# Mutating a minibinder against an antibiotic biosynthesis monooxygenase family protein

The target is an antibiotic biosynthesis monooxygenase family protein from Pseudomonadota.

Target sequence: MIYEIAVLPVHKDKISEFRQAFGDVVPLLTRAGGYRGHVLAKGIETPEIFNLIVQWRSLDDHTPGFEASDDHARFMSGIQEYFSGEPTVYHLEGDNTGWRDYRRGKSGATVLRAHDGEGSANSNAGFL

Starting minibinder: MPEITPEERRRLHAEDQEEYRAVFRAYLRLRPELGEEAARELSLRGMRAVHRRMRRAARAVRRPR

A model of the two together, with the target as the first chain:
């Protein structure tokens, strides 16, 4: 399983506009070959820094696949005006040892919503 | 076929990131002077040029030498 991490610095006074612009261009990402899912995560300690986390079937599906595509150019063109600094992108190879393992059987539809009522009962003792 | 080494992958990745950053910096510099739409259009053209080079480089890596 491949994860792309894109660290996106955003102007503090443009966060709402950035979120809306991301929503407008997100179909260009979600239709990419090998796309498996994503989260646009706003920093809690640094709310002006977003992490776009994308799961890809393979590294090649993201780079050069999506990254060198015209869809990627249009995707970036729609959101880059809100960046306060240069994005940083890197990749991780990860094991599905977490939430996805709860979803055995017919579970694909609700993976990220698995914490719908009970999830917060698993408090992190140390606040990592 | 084994892919390139992690060190070579890191270097190629850094080169791609630098080209994207150059396009982004040019966009930021030009937007106040030219307006959003013109700067966006130039940025789109710059990214397409980067993509063309990236796809050529990817084809060279995949093919036997």
């Amino acid at each position: 399983m491949i994860y792309e991490i894109a660290v996106l610095p955003v102007h503090k006074d443009k966060i709402s506009e950035f979120r809306q612009a991301f929503g407008d261009v997100v179909p260009l990402l979600t239709r990419a070959g090998g796309y498996r899912g994503h989260v646009l995560a706003k920093g809690i300690e640094t709310p002006e820094i977003f992490n776009l986390i994308v799961q890809w079937r393979s590294l090649d599906d993201h780079t050069p696949g999506f990254e060198a595509s015209d869809d990627h150019a249009r995707f970036m063109s729609g959101i880059q005006e809100y960046f306060s600094g240069e994005p940083t992108v890197y990749h991780l190879e990860g094991d599905n040892t977490g939430w996805r393992d709860y979803r055995r059987g017919k579970s694909g539809a609700t993976v990220l919503r698995a914490h719908d009522g009970e999830g917060s009962a698993n408090s992190n003792a140390g606040f990592l | 076929m084994p892919e390139i080494t992690p060190e070579e992958r890191r270097r190629l990745h850094a080169e791609d990131q630098e080209e994207y950053r150059a396009v982004f910096r040019a966009y930021l510099r030009l937007r106040p002077e030219l307006g959003e739409e013109a700067a966006r259009e130039l940025s789109l053209r710059g990214m397409r040029a980067v993509h063309r080079r990236m796809r050529r480089a990817a084809r060279a890596v995949r093919r036997p030498r």

All structures and effects on binding here are computed estimates, untested by experiment.

## H13K

H13K scores below the starting design, our initial reference. In the binder's first helix, His13 hydrogen-bonds to the backbone of target Val89. With lysine, the complex cannot be modeled reliably, so the longer, more flexible side chain may be a poor substitute for that bond.

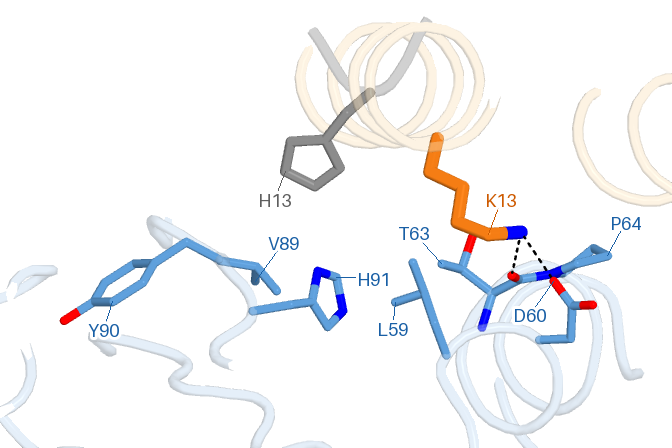
H13K near target Thr63, Pro64 and Val89, with the old side chain in gray, the new one in orange and target residues in blue. The close-ups each come from a single predicted structure, whose polar contacts are dashed; the description keeps to bonds found in a majority of the models.

## R21P

R21P is predicted to be damaging. Arg21, also in the first helix, forms a salt bridge with target Glu86, and the variant has no dependable binding mode. Proline removes the charge and tends to disrupt helices, either of which could be responsible.

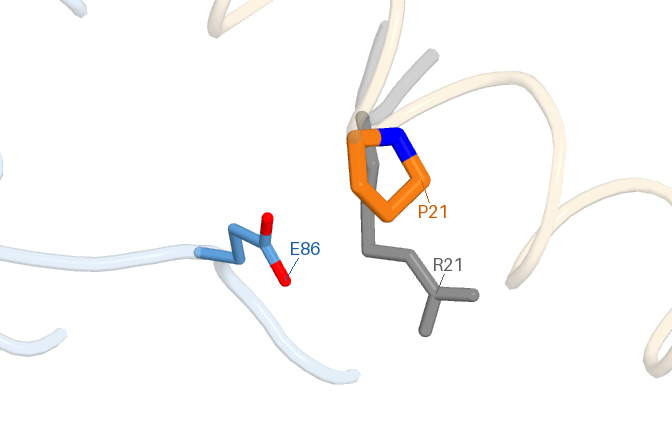
R21P beside target Glu86.

## H13P

The H13P variant falls below the reference, again with an uncertain placement. Proline cannot supply histidine's hydrogen bond to target Val89 and may also distort the helix.

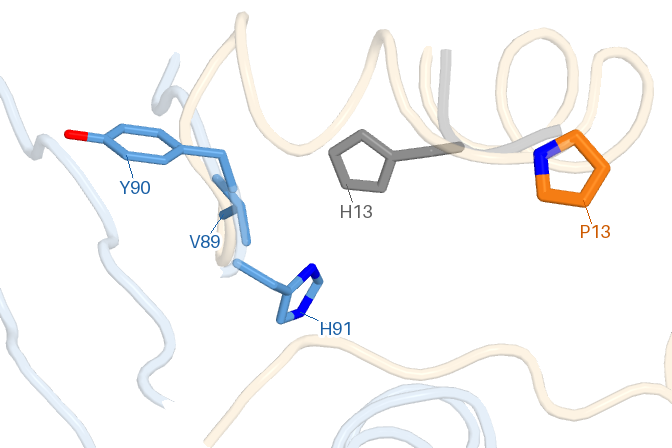
H13P overlaid on the earlier pose, near target Val89, Tyr90 and His91.

## Q17V

Q17V scores far above the reference and replaces it. Gln17 lies against target Val89, whereas Val17 meets target Phe127 in a shifted pose. Binder His13 trades its bond to target Val89 for one to Glu67, and binder Tyr20 loses its bond to the Glu67 backbone.

A compact hydrophobic side chain suits an aromatic neighbor, although the rearrangement as a whole may account for the gain.

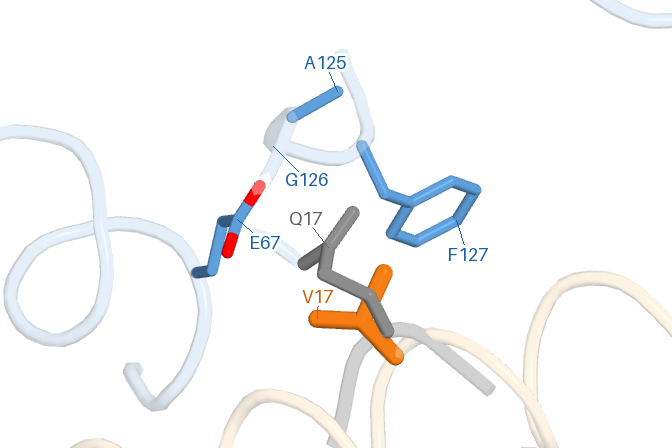
Q17V near target Gly126 and Phe127, with the old binder overlaid on the new pose.

## L44F

L44F is predicted to be advantageous and is carried forward. In this pose, neither leucine nor phenylalanine at this second-helix position touches the target consistently. Binder Arg40 gains a hydrogen bond to the backbone of target Ser77 while other contacts disappear, leaving no clear explanation for the improvement.

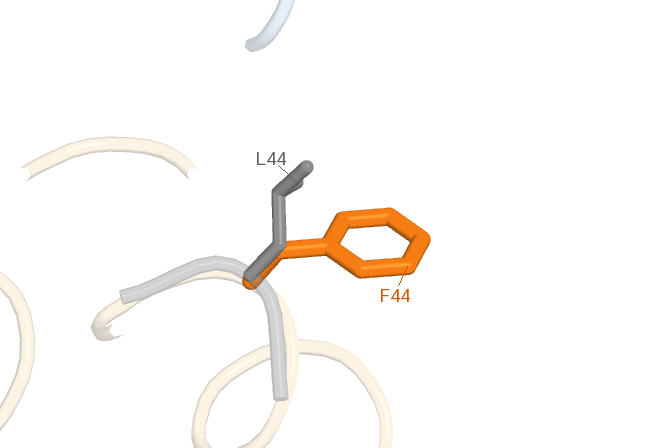
L44F, with no target residue close enough to draw.

## R9Y + Y20K + H51N

This variant scores above the reference, and all three mutations stay. Lys20 keeps tyrosine's contact with target Phe127 and restores the hydrogen bond to the Glu67 backbone. In the second helix, Asn51 retains histidine's contact with target Ala68, gives up Ala73 and bonds to the Ser69 backbone. Tyr9 only grazes target Pro64, where arginine rested.

The new backbone bonds are a plausible source of the gain, but no mutation can be credited individually.

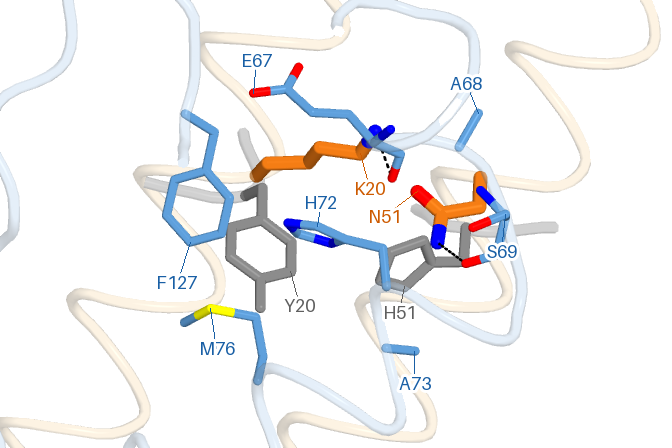
Y20K and H51N near target Glu67, Ala68, Ser69 and Phe127.

## R21V + N51F + R55N

Together, these mutations are predicted to be very damaging, and the binder's position becomes unreliable. In the reference, Arg21 only brushes the target, but Asn51 and Arg55 bond to the backbones of target Ser69 and Ala68, respectively. Phenylalanine cannot make such a side-chain bond, and asparagine may be too short to replace Arg55.

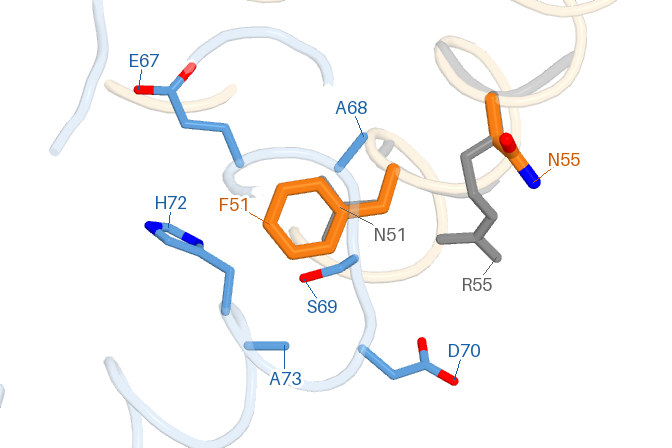
N51F and R55N overlaid on the earlier pose, near target Ala68, Ser69 and Asp70.

## F24K

F24K lands far below the reference. Phe24 in the first helix nestles among target Met76, Gln80, Phe83, Glu86, Pro87 and Phe127. The lysine variant yields no trustworthy arrangement, probably because a flexible, charged side chain is ill suited to this largely hydrophobic patch.

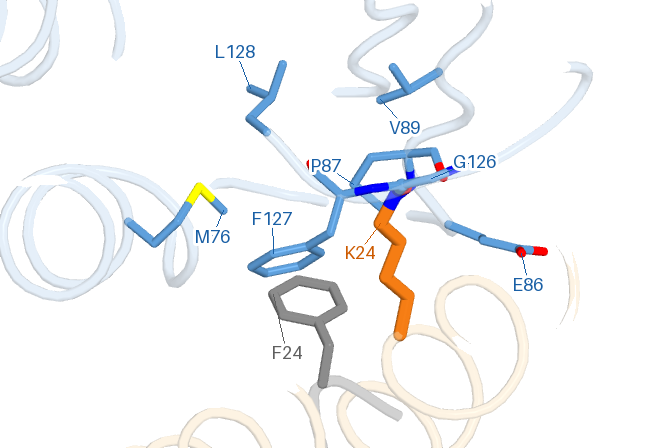
F24K near target Met76, Glu86, Pro87 and Phe127.

## R21F + F24L + R40E

The combination scores below the reference despite some new contacts. Phe21 lies more fully against target Glu86 and Phe127 than arginine does, and reaches Pro87. Glu40 adds hydrogen bonds to target Ser77 and Gln80. Leu24 preserves most of phenylalanine's contacts but loses Glu86, and binder Lys20 drops its backbone bond to target Glu67. These losses may outweigh the additions.

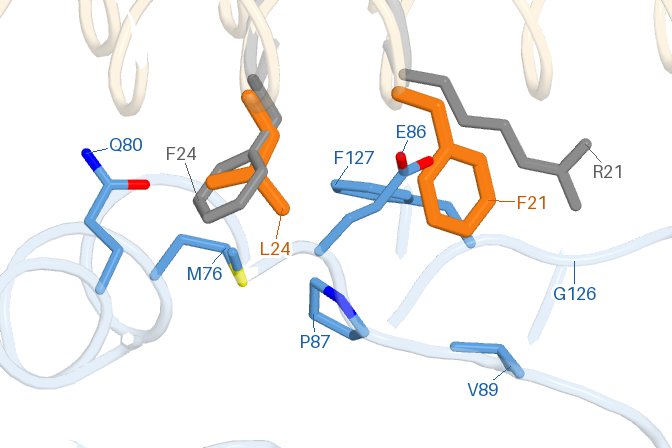
R21F and F24L near target Met76, Glu86, Pro87 and Phe127.

## H13S + R21S + N51L

A large drop is predicted for this variant, which cannot be placed with confidence. Serine may be too short to keep His13's hydrogen bond to target Thr63, and leucine cannot reproduce Asn51's bond to the target Ser69 backbone. Arg21 has little contact to lose here, though its role is not isolated.

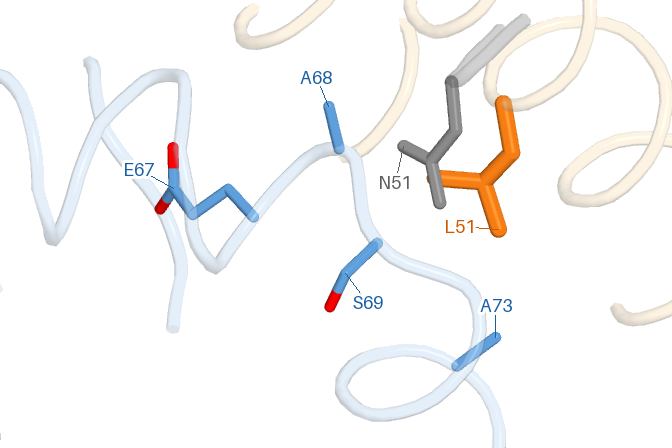
N51L near target Glu67, Ala68, Ser69 and Ala73.

## R31A

On its own, R31A is predicted to be damaging. Arg31, late in the first helix, hydrogen-bonds to target His11 and the backbones of Glu81 and Phe83. Alanine makes no lasting contact, and binder Lys20 also loses its bond to target Glu67. Arginine's reach and hydrogen-bond donors appear useful in this reference.

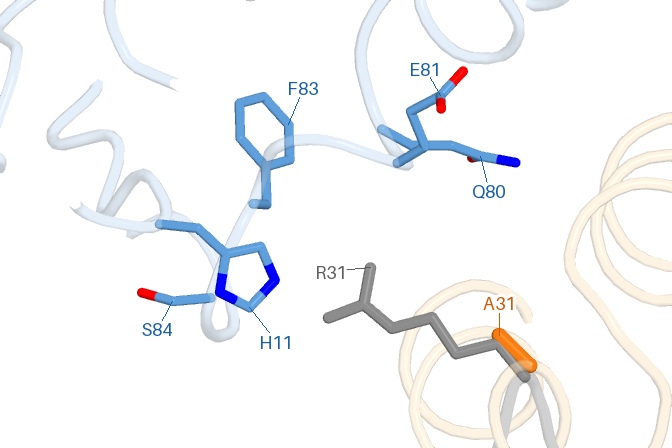
R31A near target His11, Glu81 and Phe83.

## V17N + R48L + R55I

This variant scores well below the reference. Asn17 keeps valine's contact with target Gly126 and adds a bond to the Ala125 backbone. Leu48 still touches target Asp70 but cannot form arginine's salt bridge, while Ile55 loses the contact and backbone bond with target Ala68.

Binder Arg52 picks up a salt bridge to Asp70, apparently too little to compensate.

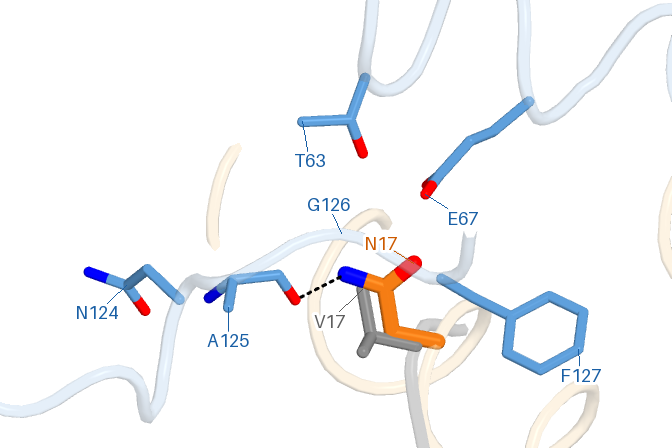
V17N near target Ala125, Gly126 and Phe127.

## R11A + E36G + F44R

These mutations are predicted to be strongly damaging. Position 11 has no stable target contact before or after. Gly36 removes an unfavorable pairing with target Glu81, but also the contact itself, and glycine can weaken a helix.

By now Phe44 rests against target Ala73 and Arg74, whereas Arg44 merely skims Ser77. Lost packing and a positive charge near Arg74 could both contribute, as could the vanished salt bridge between binder Arg48 and target Asp70.

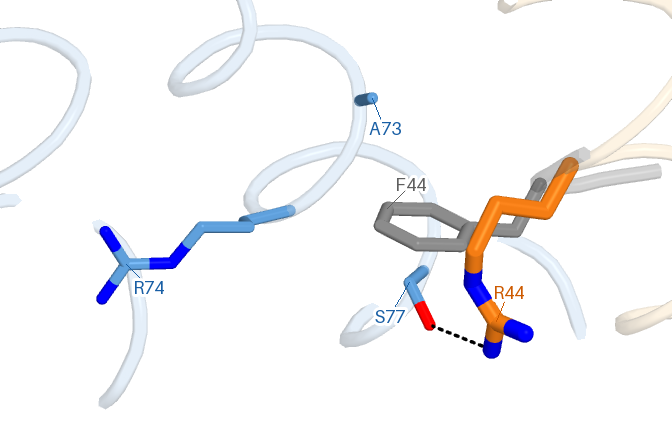
F44R near target Ala73, Arg74 and Ser77.

## L28R + E36R

The pair scores above the reference and becomes the new one. In the first helix, Arg28 exchanges leucine's contact with target Gly85 for packing and a backbone hydrogen bond at Ser84. In the second, Arg36 turns a like-charge encounter with target Glu81 into a salt bridge. Both changes make chemical sense, though their contributions are not separated.

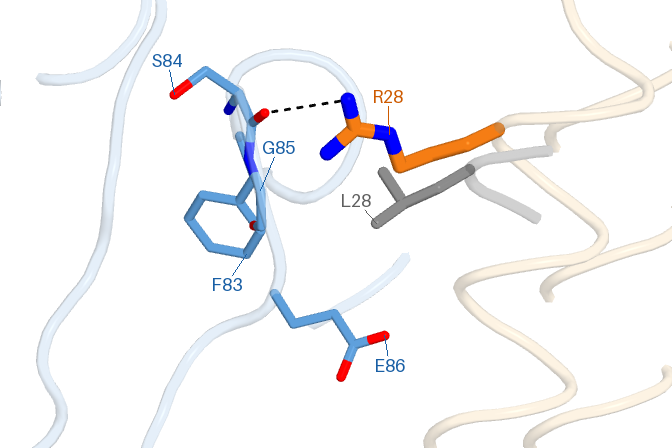
L28R near target Ser84, Gly85 and Glu86.

## R21L + R25F + F44L

This variant is predicted to be highly damaging, with no reliable docking arrangement. In the current reference, Arg21 and Arg25 both form salt bridges with target Glu86, and Arg21 also bonds to the Ser123 backbone. Hydrophobic replacements can do neither. Leu44 also offers less surface than phenylalanine to target Ala73, Arg74 and Ser77.

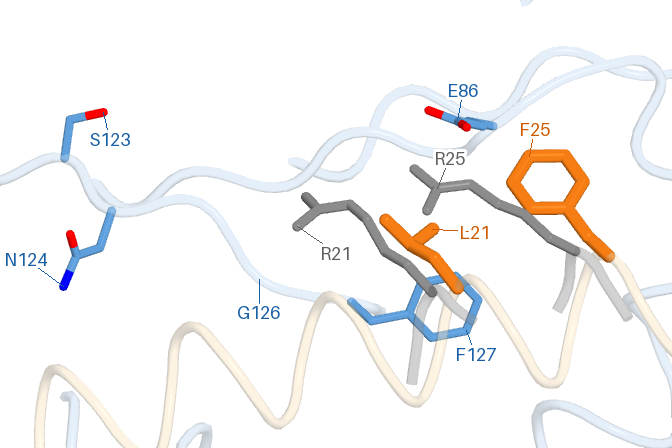
R21L and R25F near target Glu86, Ser123 and Phe127.

## R28L + N51H

Restoring these two starting residues puts the variant far below the reference. Leu28 loses the bond to target Ser84 and only brushes Phe83. His51 keeps the bonds that asparagine now makes to the backbones of target Glu67 and Ser69, but not the one to His72.

Binder Met47 also loses contact with target His72 and Ala73, suggesting that the larger histidine may disturb nearby packing.

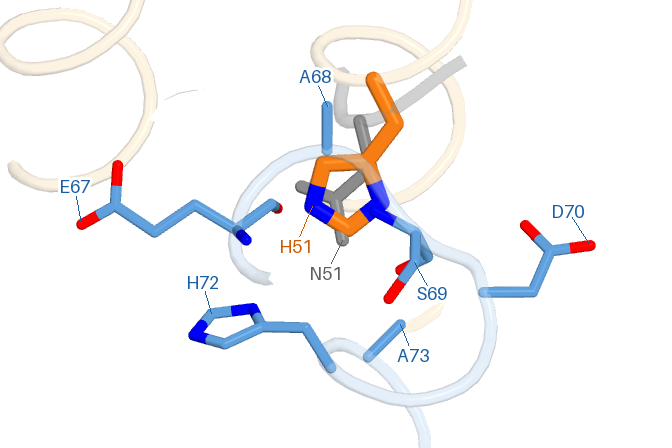
N51H near target Glu67, Ser69, His72 and Ala73.

## K20E + R36N + R52Q

The prediction for this trio is damaging. Glu20 loses lysine's backbone bond to target Glu67 and puts a negative charge beside it. Asn36 replaces the salt bridge to target Glu81 with a hydrogen bond, and Gln52 lets go of target Asp70. Each removes a positive charge facing an acidic residue, a likely reason for the decline.

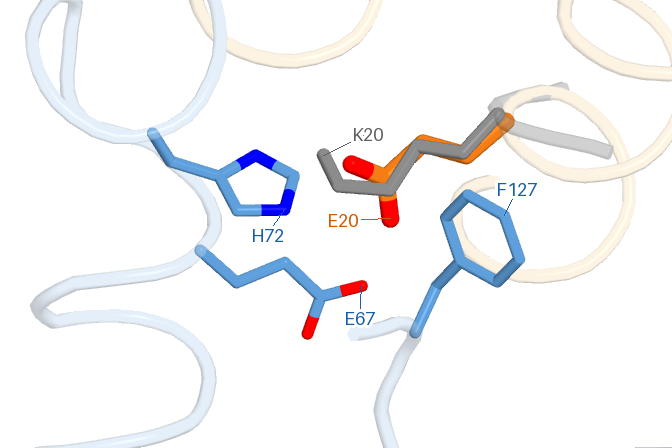
K20E near target Glu67, His72 and Phe127.

## F24Q

F24Q scores far below the reference. Glutamine hydrogen-bonds to target Gln80 but abandons phenylalanine's contacts with Phe83, Gly85, Glu86 and Phe127. Since neutral glutamine fares badly just as lysine does, this site seems to need hydrophobic bulk.

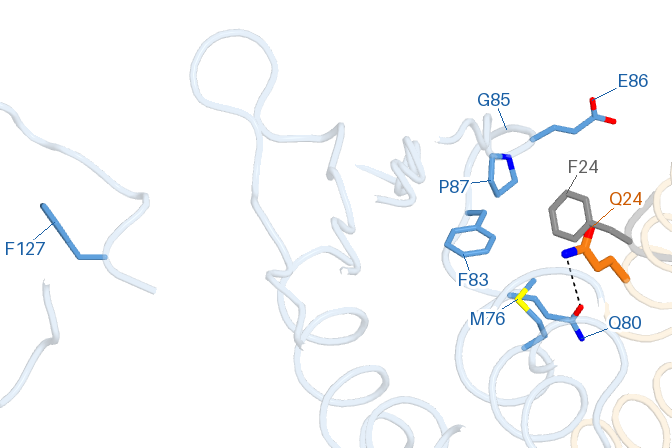
F24Q near target Gln80, Phe83, Glu86 and Phe127.

## K20Y + R48F + N51Y

These aromatic substitutions are predicted to be severely damaging and leave the binding mode unresolved. They remove Lys20's charge near target Glu67, Arg48's charge near target Asp70 and Asn51's compact hydrogen-bonding group. Tyr20 is compatible with earlier references, so crowding at position 51 is a reasonable but unproven suspect.

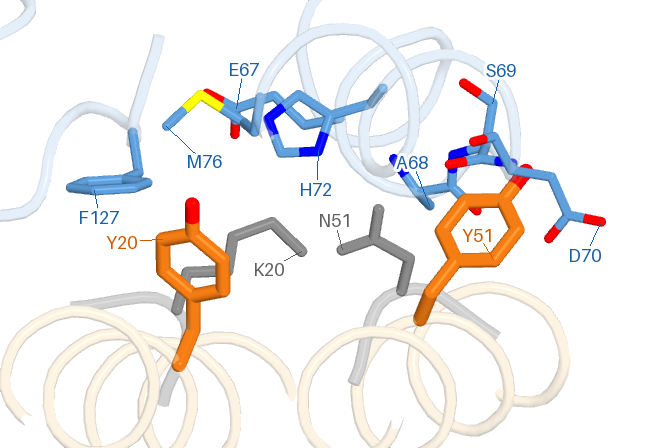
K20Y and N51Y overlaid on the earlier pose, near target Glu67, Ser69, His72 and Phe127.

## The resulting design

The best design carries R9Y + Q17V + Y20K + L28R + E36R + L44F + H51N. It scores far above the starting design, and its interface is modeled with confidence.

Final sequence: MPEITPEEYRRLHAEDVEEKRAVFRAYRRLRPELGREAARELSFRGMRAVNRRMRRAARAVRRPR

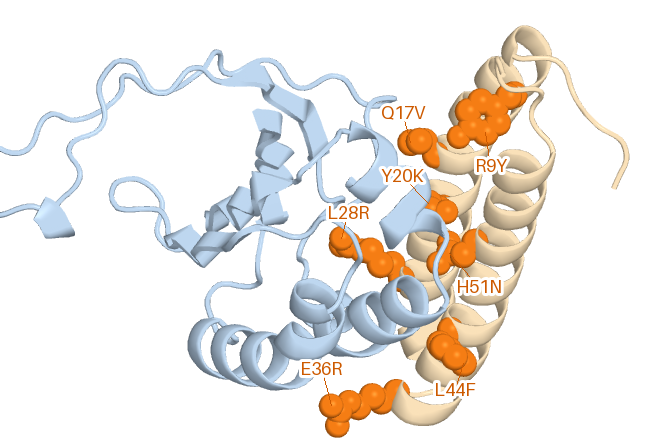
The final complex, with the target in pale blue, the binder in pale orange and side chains that differ from the start as orange spheres.

## What this target wants from a binder

The predictions favor a hydrophobic center, with binder Phe24 against target Phe83 and Phe127, and compact Val17 beside target Asn124 and Gly126. On the second helix, Phe44 and Met47 cover the region around target Ala73.

Around that center, they favor positive side chains facing the target's acidic residues: Lys20 at Glu67, Arg21 and Arg25 at Glu86, Arg36 at Glu81, and Arg48, Arg52 and Arg55 at Asp70. Hydrogen bonds to the target's backbone also appear valuable, notably from Arg28 to Ser84 and from the small, polar Asn51 to Glu67 and Ser69. Most of this evidence comes from combined mutations, while single substitutions in earlier references support keeping His13 and Arg31.

The models argue against polar or charged residues at binder position 24 and proline within the first helix. More tentatively, they disfavor bulky or hydrophobic residues at position 51 and negative charges facing the target's glutamates.